Side-chain edits in a minibinder against a hemerythrin domain protein

The target is a hemerythrin domain-containing protein from a Geodermatophilaceae bacterium, and the sequence used may be one domain of it. The site is largely helical and rich in glutamate and aspartate, with a patch of mostly small, uncharged residues beside a loop at one end.

Target sequence: MASSVVTVIKDQHREVDKLVKQVEEEKGDVAAALQKIHDMLKPHHEAEEDFVYPTIKKVEPETDEEIKDGAAEHDQIMGLLDELLNQEPGGPGFDGTVAAFAAELRHHFEEEEADLLPELQENLSRPELEDMGERFVKATTG

Starting binder, 70 residues: VIDDLRRFFDNARRALRKFKKELPGLVKKMIDSGQSPDFIYRIAHRQVVRFFRRQYRRLKRLIRKIRRRQ

Predicted complex (target, then binder):
Amino acid sequence: MASSVVTVIKDQHREVDKLVKQVEEEKGDVAAALQKIHDMLKPHHEAEEDFVYPTIKKVEPETDEEIKDGAAEHDQIMGLLDELLNQEPGGPGFDGTVAAFAAELRHHFEEEEADLLPELQENLSRPELEDMGERFVKATTG
Amino acid sequence: VIDDLRRFFDNARRALRKFKKELPGLVKKMIDSGQSPDFIYRIAHRQVVRFFRRQYRRLKRLIRKIRRRQ
Repeated sequence: MASSVVTVIKDQHREVDKLVKQVEEEKGDVAAALQKIHDMLKPHHEAEEDFVYPTIKKVEPETDEEIKDGAAEHDQIMGLLDELLNQEPGGPGFDGTVAAFAAELRHHFEEEEADLLPELQENLSRPELEDMGERFVKATTG
Repeated sequence: VIDDLRRFFDNARRALRKFKKELPGLVKKMIDSGQSPDFIYRIAHRQVVRFFRRQYRRLKRLIRKIRRRQ
């Protein structure tokens, strides 16, 4: 039995957040954790923009602004992450950049989970949610 | 209708209270880290704009759902 795309997306959000907490606490290899966050977020965001967001907009056209904002947030989040990947952990400004990245990422996750993903649950059948979930897993764990 | 709008307002007040707690904490972390003023202004500006844009969008979604029931 396949997971709903909503469950898959939320689970990946929790996994990324665990790595963000590791970075905030400066536990272990911070540079490696940041690289893993990048490698998880890039395909996650790409799959959302490729087929998840278009589906939400199709089933609820009034989400157009939220969808555009979500894509812009992906760019902002990835920009802060790229900055972190080019800094030395513990160097000047690093902790502040981590705090900004964490805040923007968590705000994005919360808004997506509360305001966008319910449109899928309200408008797609269980088989459709499961089919999209399988597609999402394939796109993000290749 | 009036109960739905009142509930929205109560939720918005709760969200504002959380935002008022969180934003100063973030700004302090950026200051303490030695981040530039321009960086701090940019991040704070984004946080403020996104907070209010979200409340406006949530109000629009509520009105849409009310219209669909009528």

The binder's first helix and the loop after it lie against target Gly93 to Ala99. Its second helix sets Phe39 and Ile43 on target Leu80 and Ala100, then lines the acidic surface with basic side chains. All structures and effects described here come from computational prediction, and none is measured. Each variant is built on the best design so far, called the parent, and edits always refer to the binder.

Against the starting design, Q35N with R50S is predicted to bind better. Asn35 keeps the glutamine's hydrogen bonds to target Thr97 and the Gly93 backbone, while nearby binder Ser33 gains bonds to the target backbone at Gly93 and Asp95. Ser50 gives up the arginine's salt bridge to target Glu73 and its contact with His107. The shorter amide may let the loop settle closer, or serine may relieve crowding, but neither is tested alone. Both edits are carried forward.

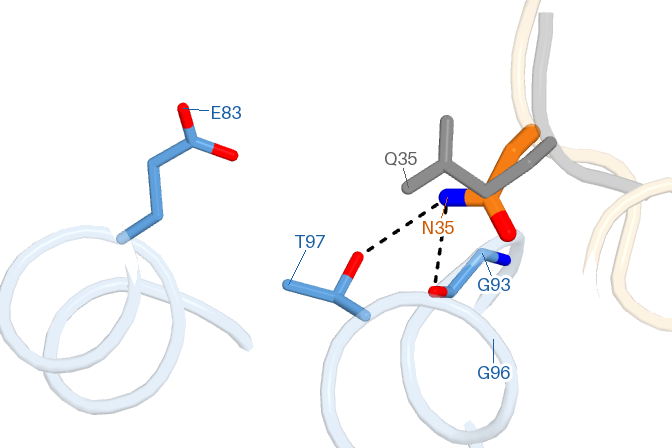
Q35N, with the old side chain in gray, the new one in orange, and target Glu83, Gly93, Gly96 and Thr97 in blue. These views use one predicted model apiece and draw its polar contacts as dashes; the text counts only contacts that most of the models share.

In the M30I and I40T variant, predicted binding is preserved. Ile30 rests on target Gly96 as methionine did, and position 40 has no lasting contact with the target as either residue. The parent is kept.

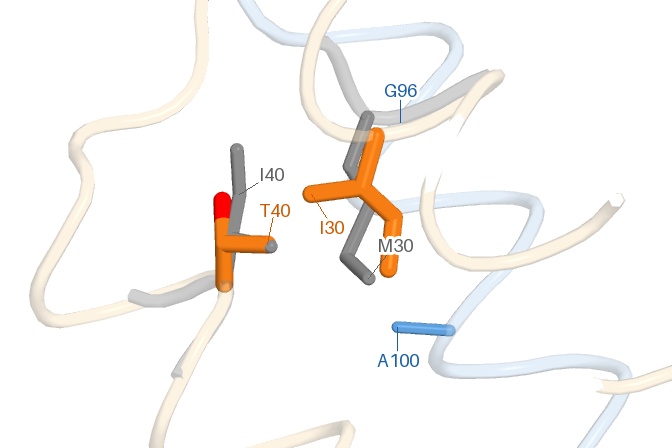
M30I and I40T, shown with target Gly96 and Ala100.

Once S50A and R64Y are made, the binder is expected to grip the target about as tightly as the parent does. Neither serine nor alanine at position 50 makes a steady contact here. Tyr64 stays against target Glu62 but loses the arginine's salt bridges to Glu60, Glu62 and Glu119, which suggests that these are dispensable. Neither edit is adopted.

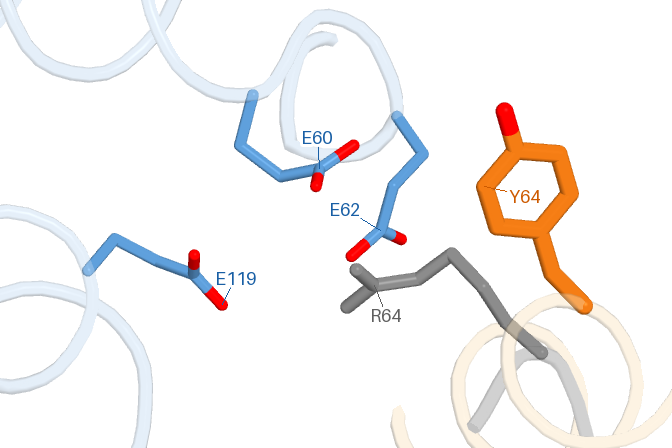
R64Y beside target Glu60, Glu62 and Glu119.

Adding R64H and K65R should leave predicted binding about the same. His64 retains only the contact with target Glu62, and Arg65 pairs with target Glu119 where lysine paired with Glu122. With several carboxylates in reach, this end of the helix seems able to trade partners at little cost. The parent stands.

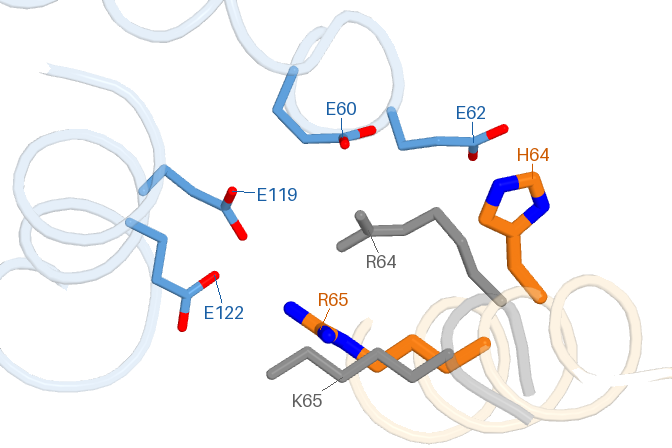
R64H and K65R among target Glu60, Glu62, Glu119 and Glu122.

Relative to the parent, L26A with S50T is computed to bind worse. Alanine no longer reaches target Ala99, which Leu26 covered, and Thr50 only grazes target Glu73. Lost nonpolar packing is a plausible cause, although the branched threonine may also sit poorly in the helix. Both edits are dropped.

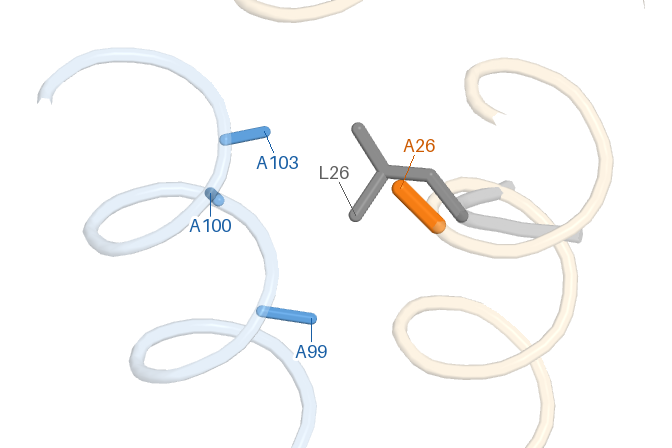
L26A opposite target Ala99, Ala100 and Ala103.

In the R54Q and R57Y variant, predicted binding is enhanced. Gln54 keeps the arginine's contact with target His107, leaves Glu111 and forms a hydrogen bond to Glu110. Tyr57 gives up salt bridges to target Asp69 and Glu111, lying instead across Glu65, Glu66 and Asp69 with a hydrogen bond to Asp69. Tyrosine may suit this spot because its ring can cover the carbon portions of acidic side chains while its hydroxyl binds a carboxylate. The gain belongs to the pair, and both edits enter the parent.

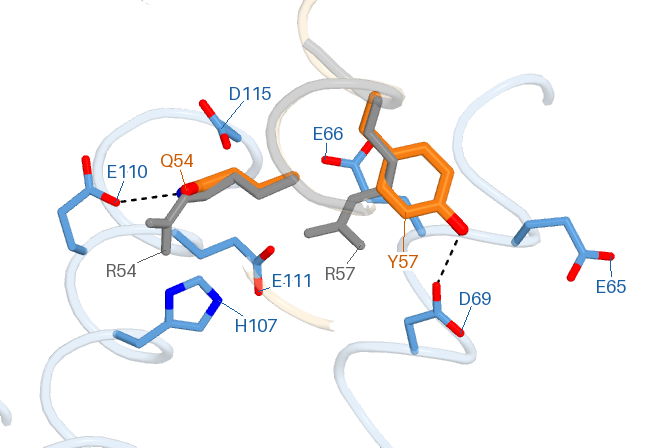
R54Q and R57Y with target Glu65, Glu66, Asp69, His107, Glu110 and Glu111.

With M30Y and S50Y in place, the binder is expected to hold the target more loosely than the new parent does. Tyr30 extends from target Gly96 onto Ala99 and Ala100. Ser50 now touches target His107 in the parent, and Tyr50 adds Glu73 and Glu104. However, binder Leu26 loses target Ala99, and binder Gln54 loses target His107 and Glu110. The large rings appear to displace their neighbors, and neither is kept.

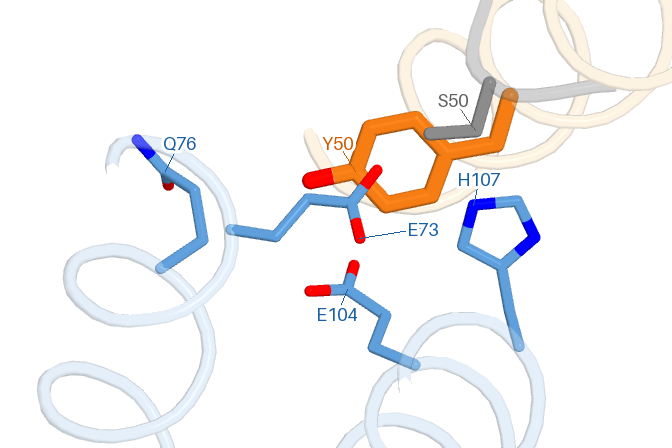
S50Y with target Glu73, Gln76, Glu104 and His107.

Introducing R53K and R61K should make little difference to modelled binding. Lys53 reproduces the arginine's salt bridge to target Asp69. Lys61 keeps the bridge to target Glu119 but loses Glu66 and Asp115, so the arginine's wider network appears unnecessary. The parent is unchanged.

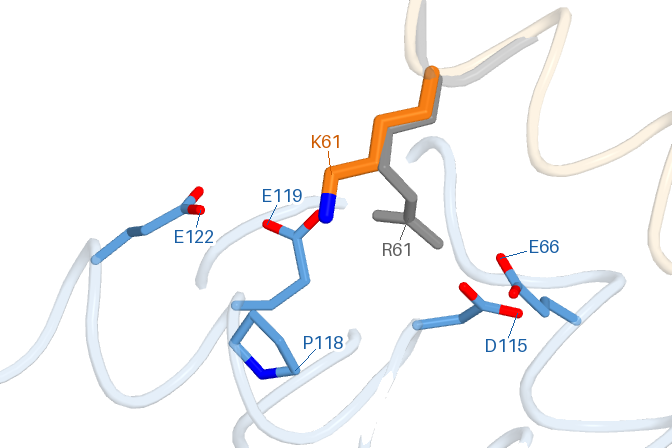
R61K near target Glu66, Asp115 and Glu119.

Compared with the parent, S33K with F39N is predicted to bind far worse. Lys33 gains a salt bridge to target Asp95 but forfeits the serine's hydrogen bonds to the backbone of Gly93, Asp95 and Gly96. Asn39 merely brushes target Gly93, whereas phenylalanine lay against Leu80, Thr97 and Ala100. A close backbone fit and a hydrophobic contact disappear together, and either loss could explain the result. The variant is discarded.

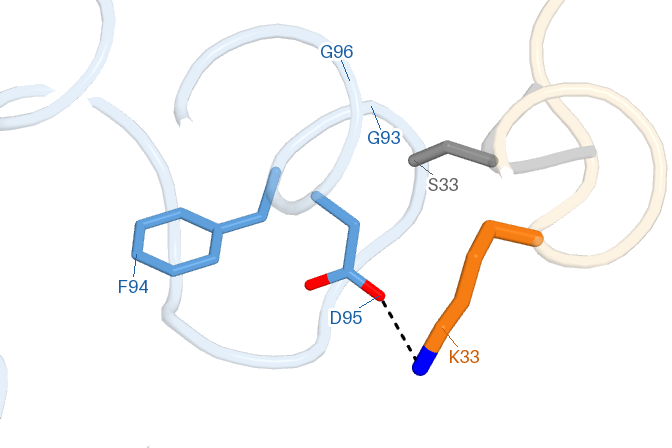
S33K beside target Gly93, Phe94, Asp95 and Gly96.

The R42L and I43Q variant maintains computed binding. Leu42 loses the salt bridge to target Glu83, and Gln43 keeps target Ala100 while letting go of Leu80. Binder Arg46 also loses its bridge to target Glu104. The contacts do not explain why these losses cost so little. The parent is retained.

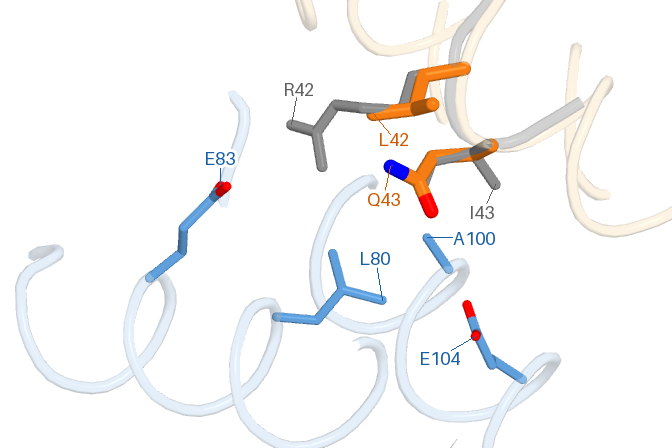
R42L and I43Q with target Leu80, Glu83, Ala100 and Glu104.

After R53M and R67K, the binder is predicted to hold on about as firmly as the parent. Met53 has only a glancing contact with target Asp69 in place of a salt bridge, and Lys67 does not sustain the arginine's bridge to target Glu62. Exposed ion pairs often add little because water competes for both partners, which may apply here. Neither edit is carried forward.

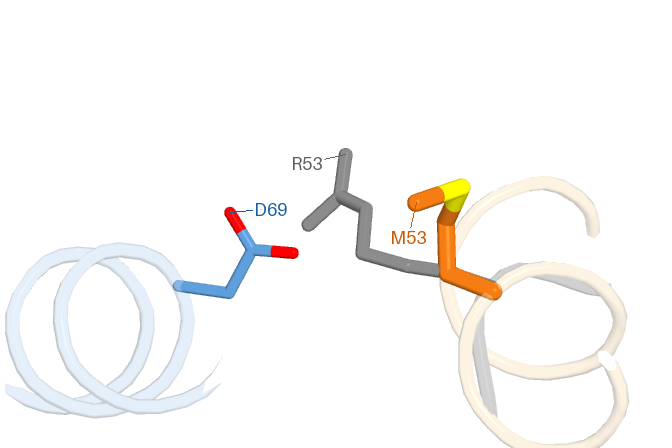
R53M next to target Asp69.

Adding Q47L and R61K should make predicted binding neither tighter nor weaker. Leu47 settles against target Ala103 and Glu104, which glutamine hardly reached, while Lys61 again keeps only target Glu119. Since R61K was also tolerated earlier, the added packing seems to bring little. The parent remains.

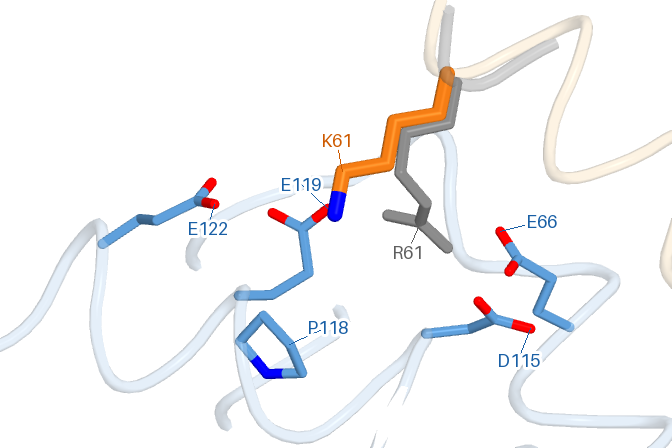
R61K with target Glu66, Asp115, Pro118, Glu119 and Glu122.

Set against the parent, S50D with R58N is modelled as a worse binder. Asp50 still touches target His107 but puts a negative charge close to Glu73. Asn58 loses the arginine's salt bridges to target Glu110 and Asp115. Both edits make the binder less positive opposite an acidic surface, so either may contribute, and both are rejected.

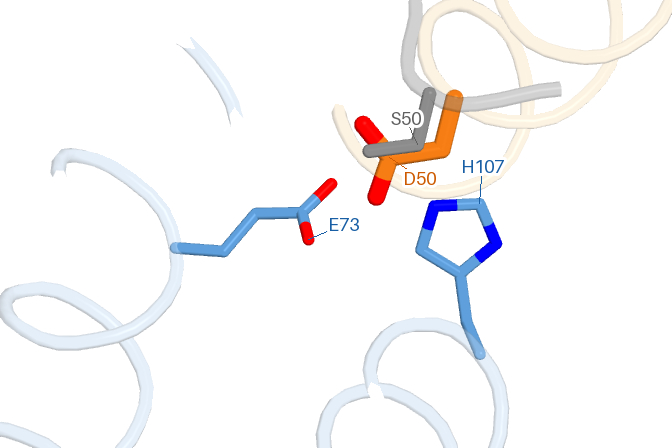
S50D near target Glu73 and His107.

In the Q54A and R67K variant, binding is predicted to be preserved. Ala54 touches target Glu111 in place of His107 and Glu110, and Lys67 again loses target Glu62. The glutamine's hydrogen bond thus seems inessential, hinting that the earlier gain came from binder Tyr57 or from removing Arg54. The parent is kept.

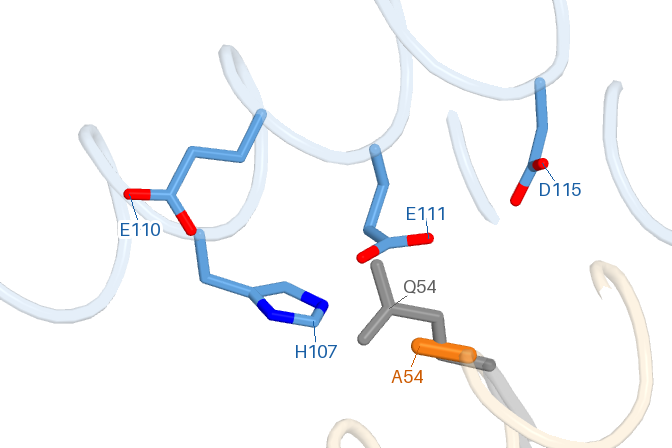
Q54A with target His107, Glu110, Glu111 and Asp115.

Once R58L and R64Q are made, the expected grip is looser than the parent's. Leu58 still lies on target Asp115 but cannot form salt bridges to it or to Glu110. Gln64 exchanges its predecessor's bridges for a hydrogen bond to target Glu60 and stays against Glu62. Because position 64 tolerated tyrosine and histidine, the loss of Arg58 is the likelier cause. Both edits are set aside.

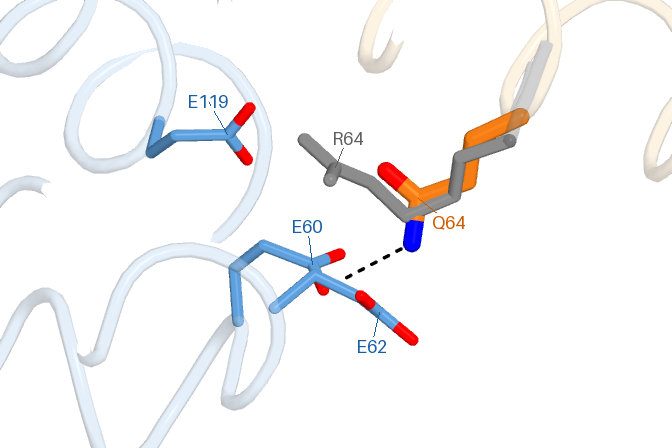
R64Q beside target Glu60, Glu62 and Glu119.

Adding D3E and R14E should leave computed binding much as it is. Neither position engages the target before or after, which probably explains why even a charge reversal is tolerated. The parent stands.

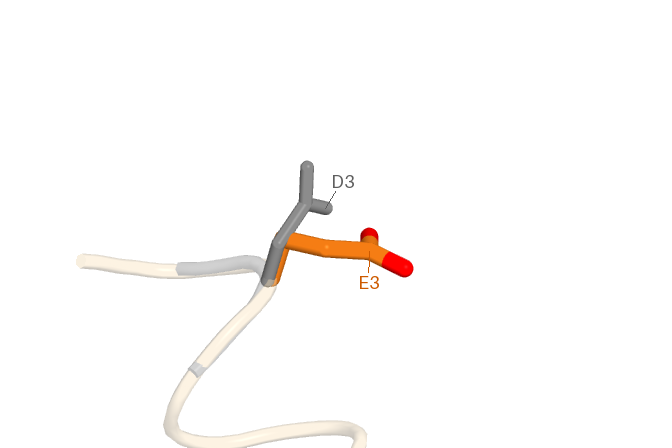
D3E, with no target residue close enough to be drawn.

M30I with R53K is predicted to be equivalent to the parent. Ile30 keeps the contact with target Gly96, and Lys53 keeps the salt bridge to target Asp69. Each preserves the chemistry of the residue it replaces, as in its earlier pairing, and neither is adopted.

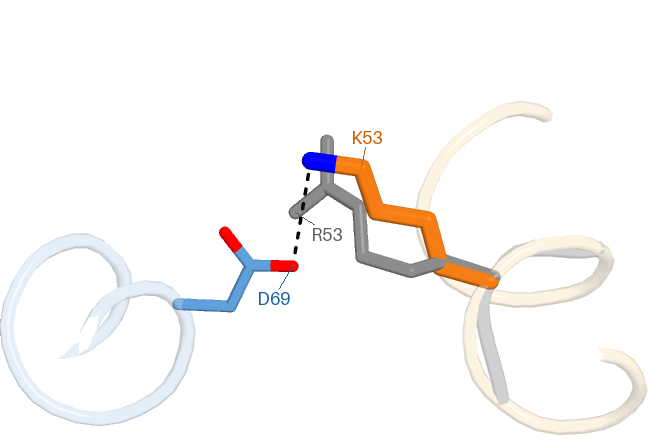
R53K next to target Asp69.

In the S33P and R58I variant, predicted binding is greatly diminished. The binder cannot be placed on the target with confidence, so its new contacts are unknown. Proline lacks the hydroxyl and backbone NH that serine can offer the target around Gly93, and it may distort the end of the first helix. Isoleucine removes the charge that paired with target Glu110 and Asp115. Either could be responsible, and the variant is discarded.

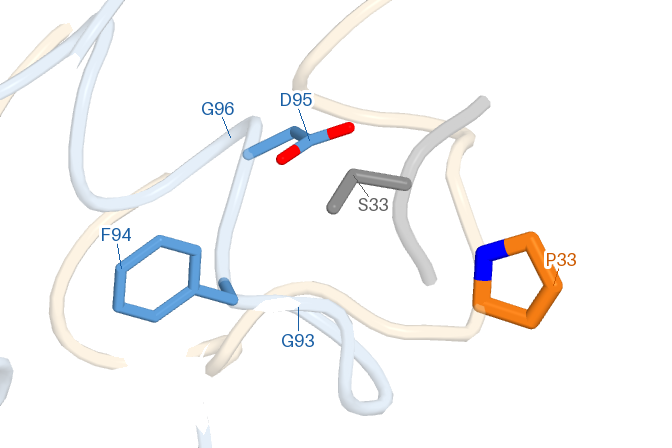
S33P, laid onto the parent's pose, with target Gly93, Phe94, Asp95 and Gly96.

With S33A and R67S made, the binder is expected to grip about as tightly as the parent. Ala33 loses the hydroxyl's hydrogen bonds but keeps the backbone bond to target Gly93 and still nestles against Gly93 and Asp95. Ser67 lacks the bridge to target Glu62. Taken with the lysine and proline variants, this suggests that position 33 depends more on small size and an ordinary backbone than on its hydroxyl. The parent is retained.

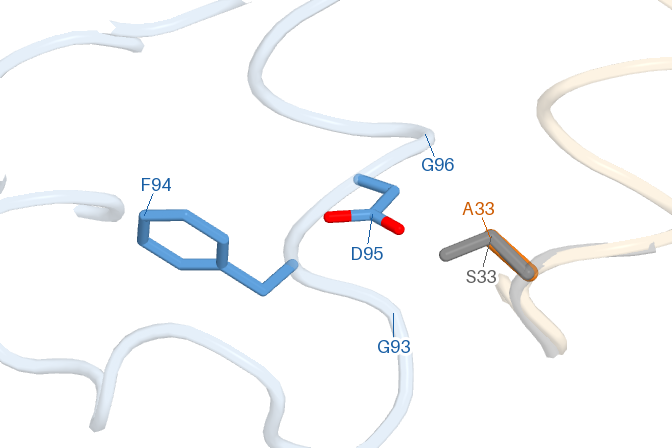
S33A beside target Gly93, Phe94, Asp95 and Gly96.

The best design overall carries Q35N, R50S, R54Q and R57Y. It is predicted to bind far better than the starting design, and its interface is modelled with confidence.

Final binder: VIDDLRRFFDNARRALRKFKKELPGLVKKMIDSGNSPDFIYRIAHRQVVSFFRQQYYRLKRLIRKIRRRQ

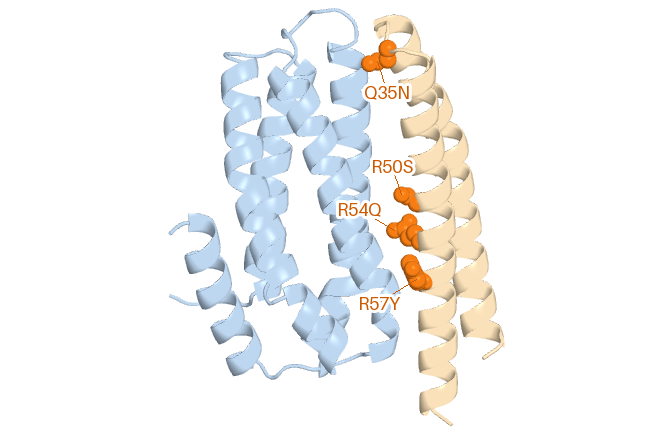
The whole final complex, with the target in pale blue, the binder in pale orange, and the side chains that differ from the start as orange spheres.

Because every variant carries a pair of edits, the preferences of single positions are inferred. Around target Gly93 to Ala100, the predictions favor a close fit, with a small residue such as serine or alanine at binder position 33, a hydrogen-bonding amide at 35, and nonpolar side chains like Leu26 and Phe39 over target Ala99, Ala100 and Leu80. Methionine or isoleucine serves at binder position 30. Along the acidic surface, they favor a small, uncharged residue at binder position 50, glutamine or alanine at 54, tyrosine at 57 across target Glu65, Glu66 and Asp69, and arginine at 58 opposite target Glu110 and Asp115.

Positive charge appears to matter selectively, since every variant lacking binder Arg58 is predicted to bind worse, whereas salt bridges from binder positions 42, 53, 64 and 67 can be lost with little computed change. The predictions argue against lysine or proline at binder position 33, trimming Leu26, making position 39 polar, placing large rings at both 30 and 50, and setting an acidic side chain beside target Glu73.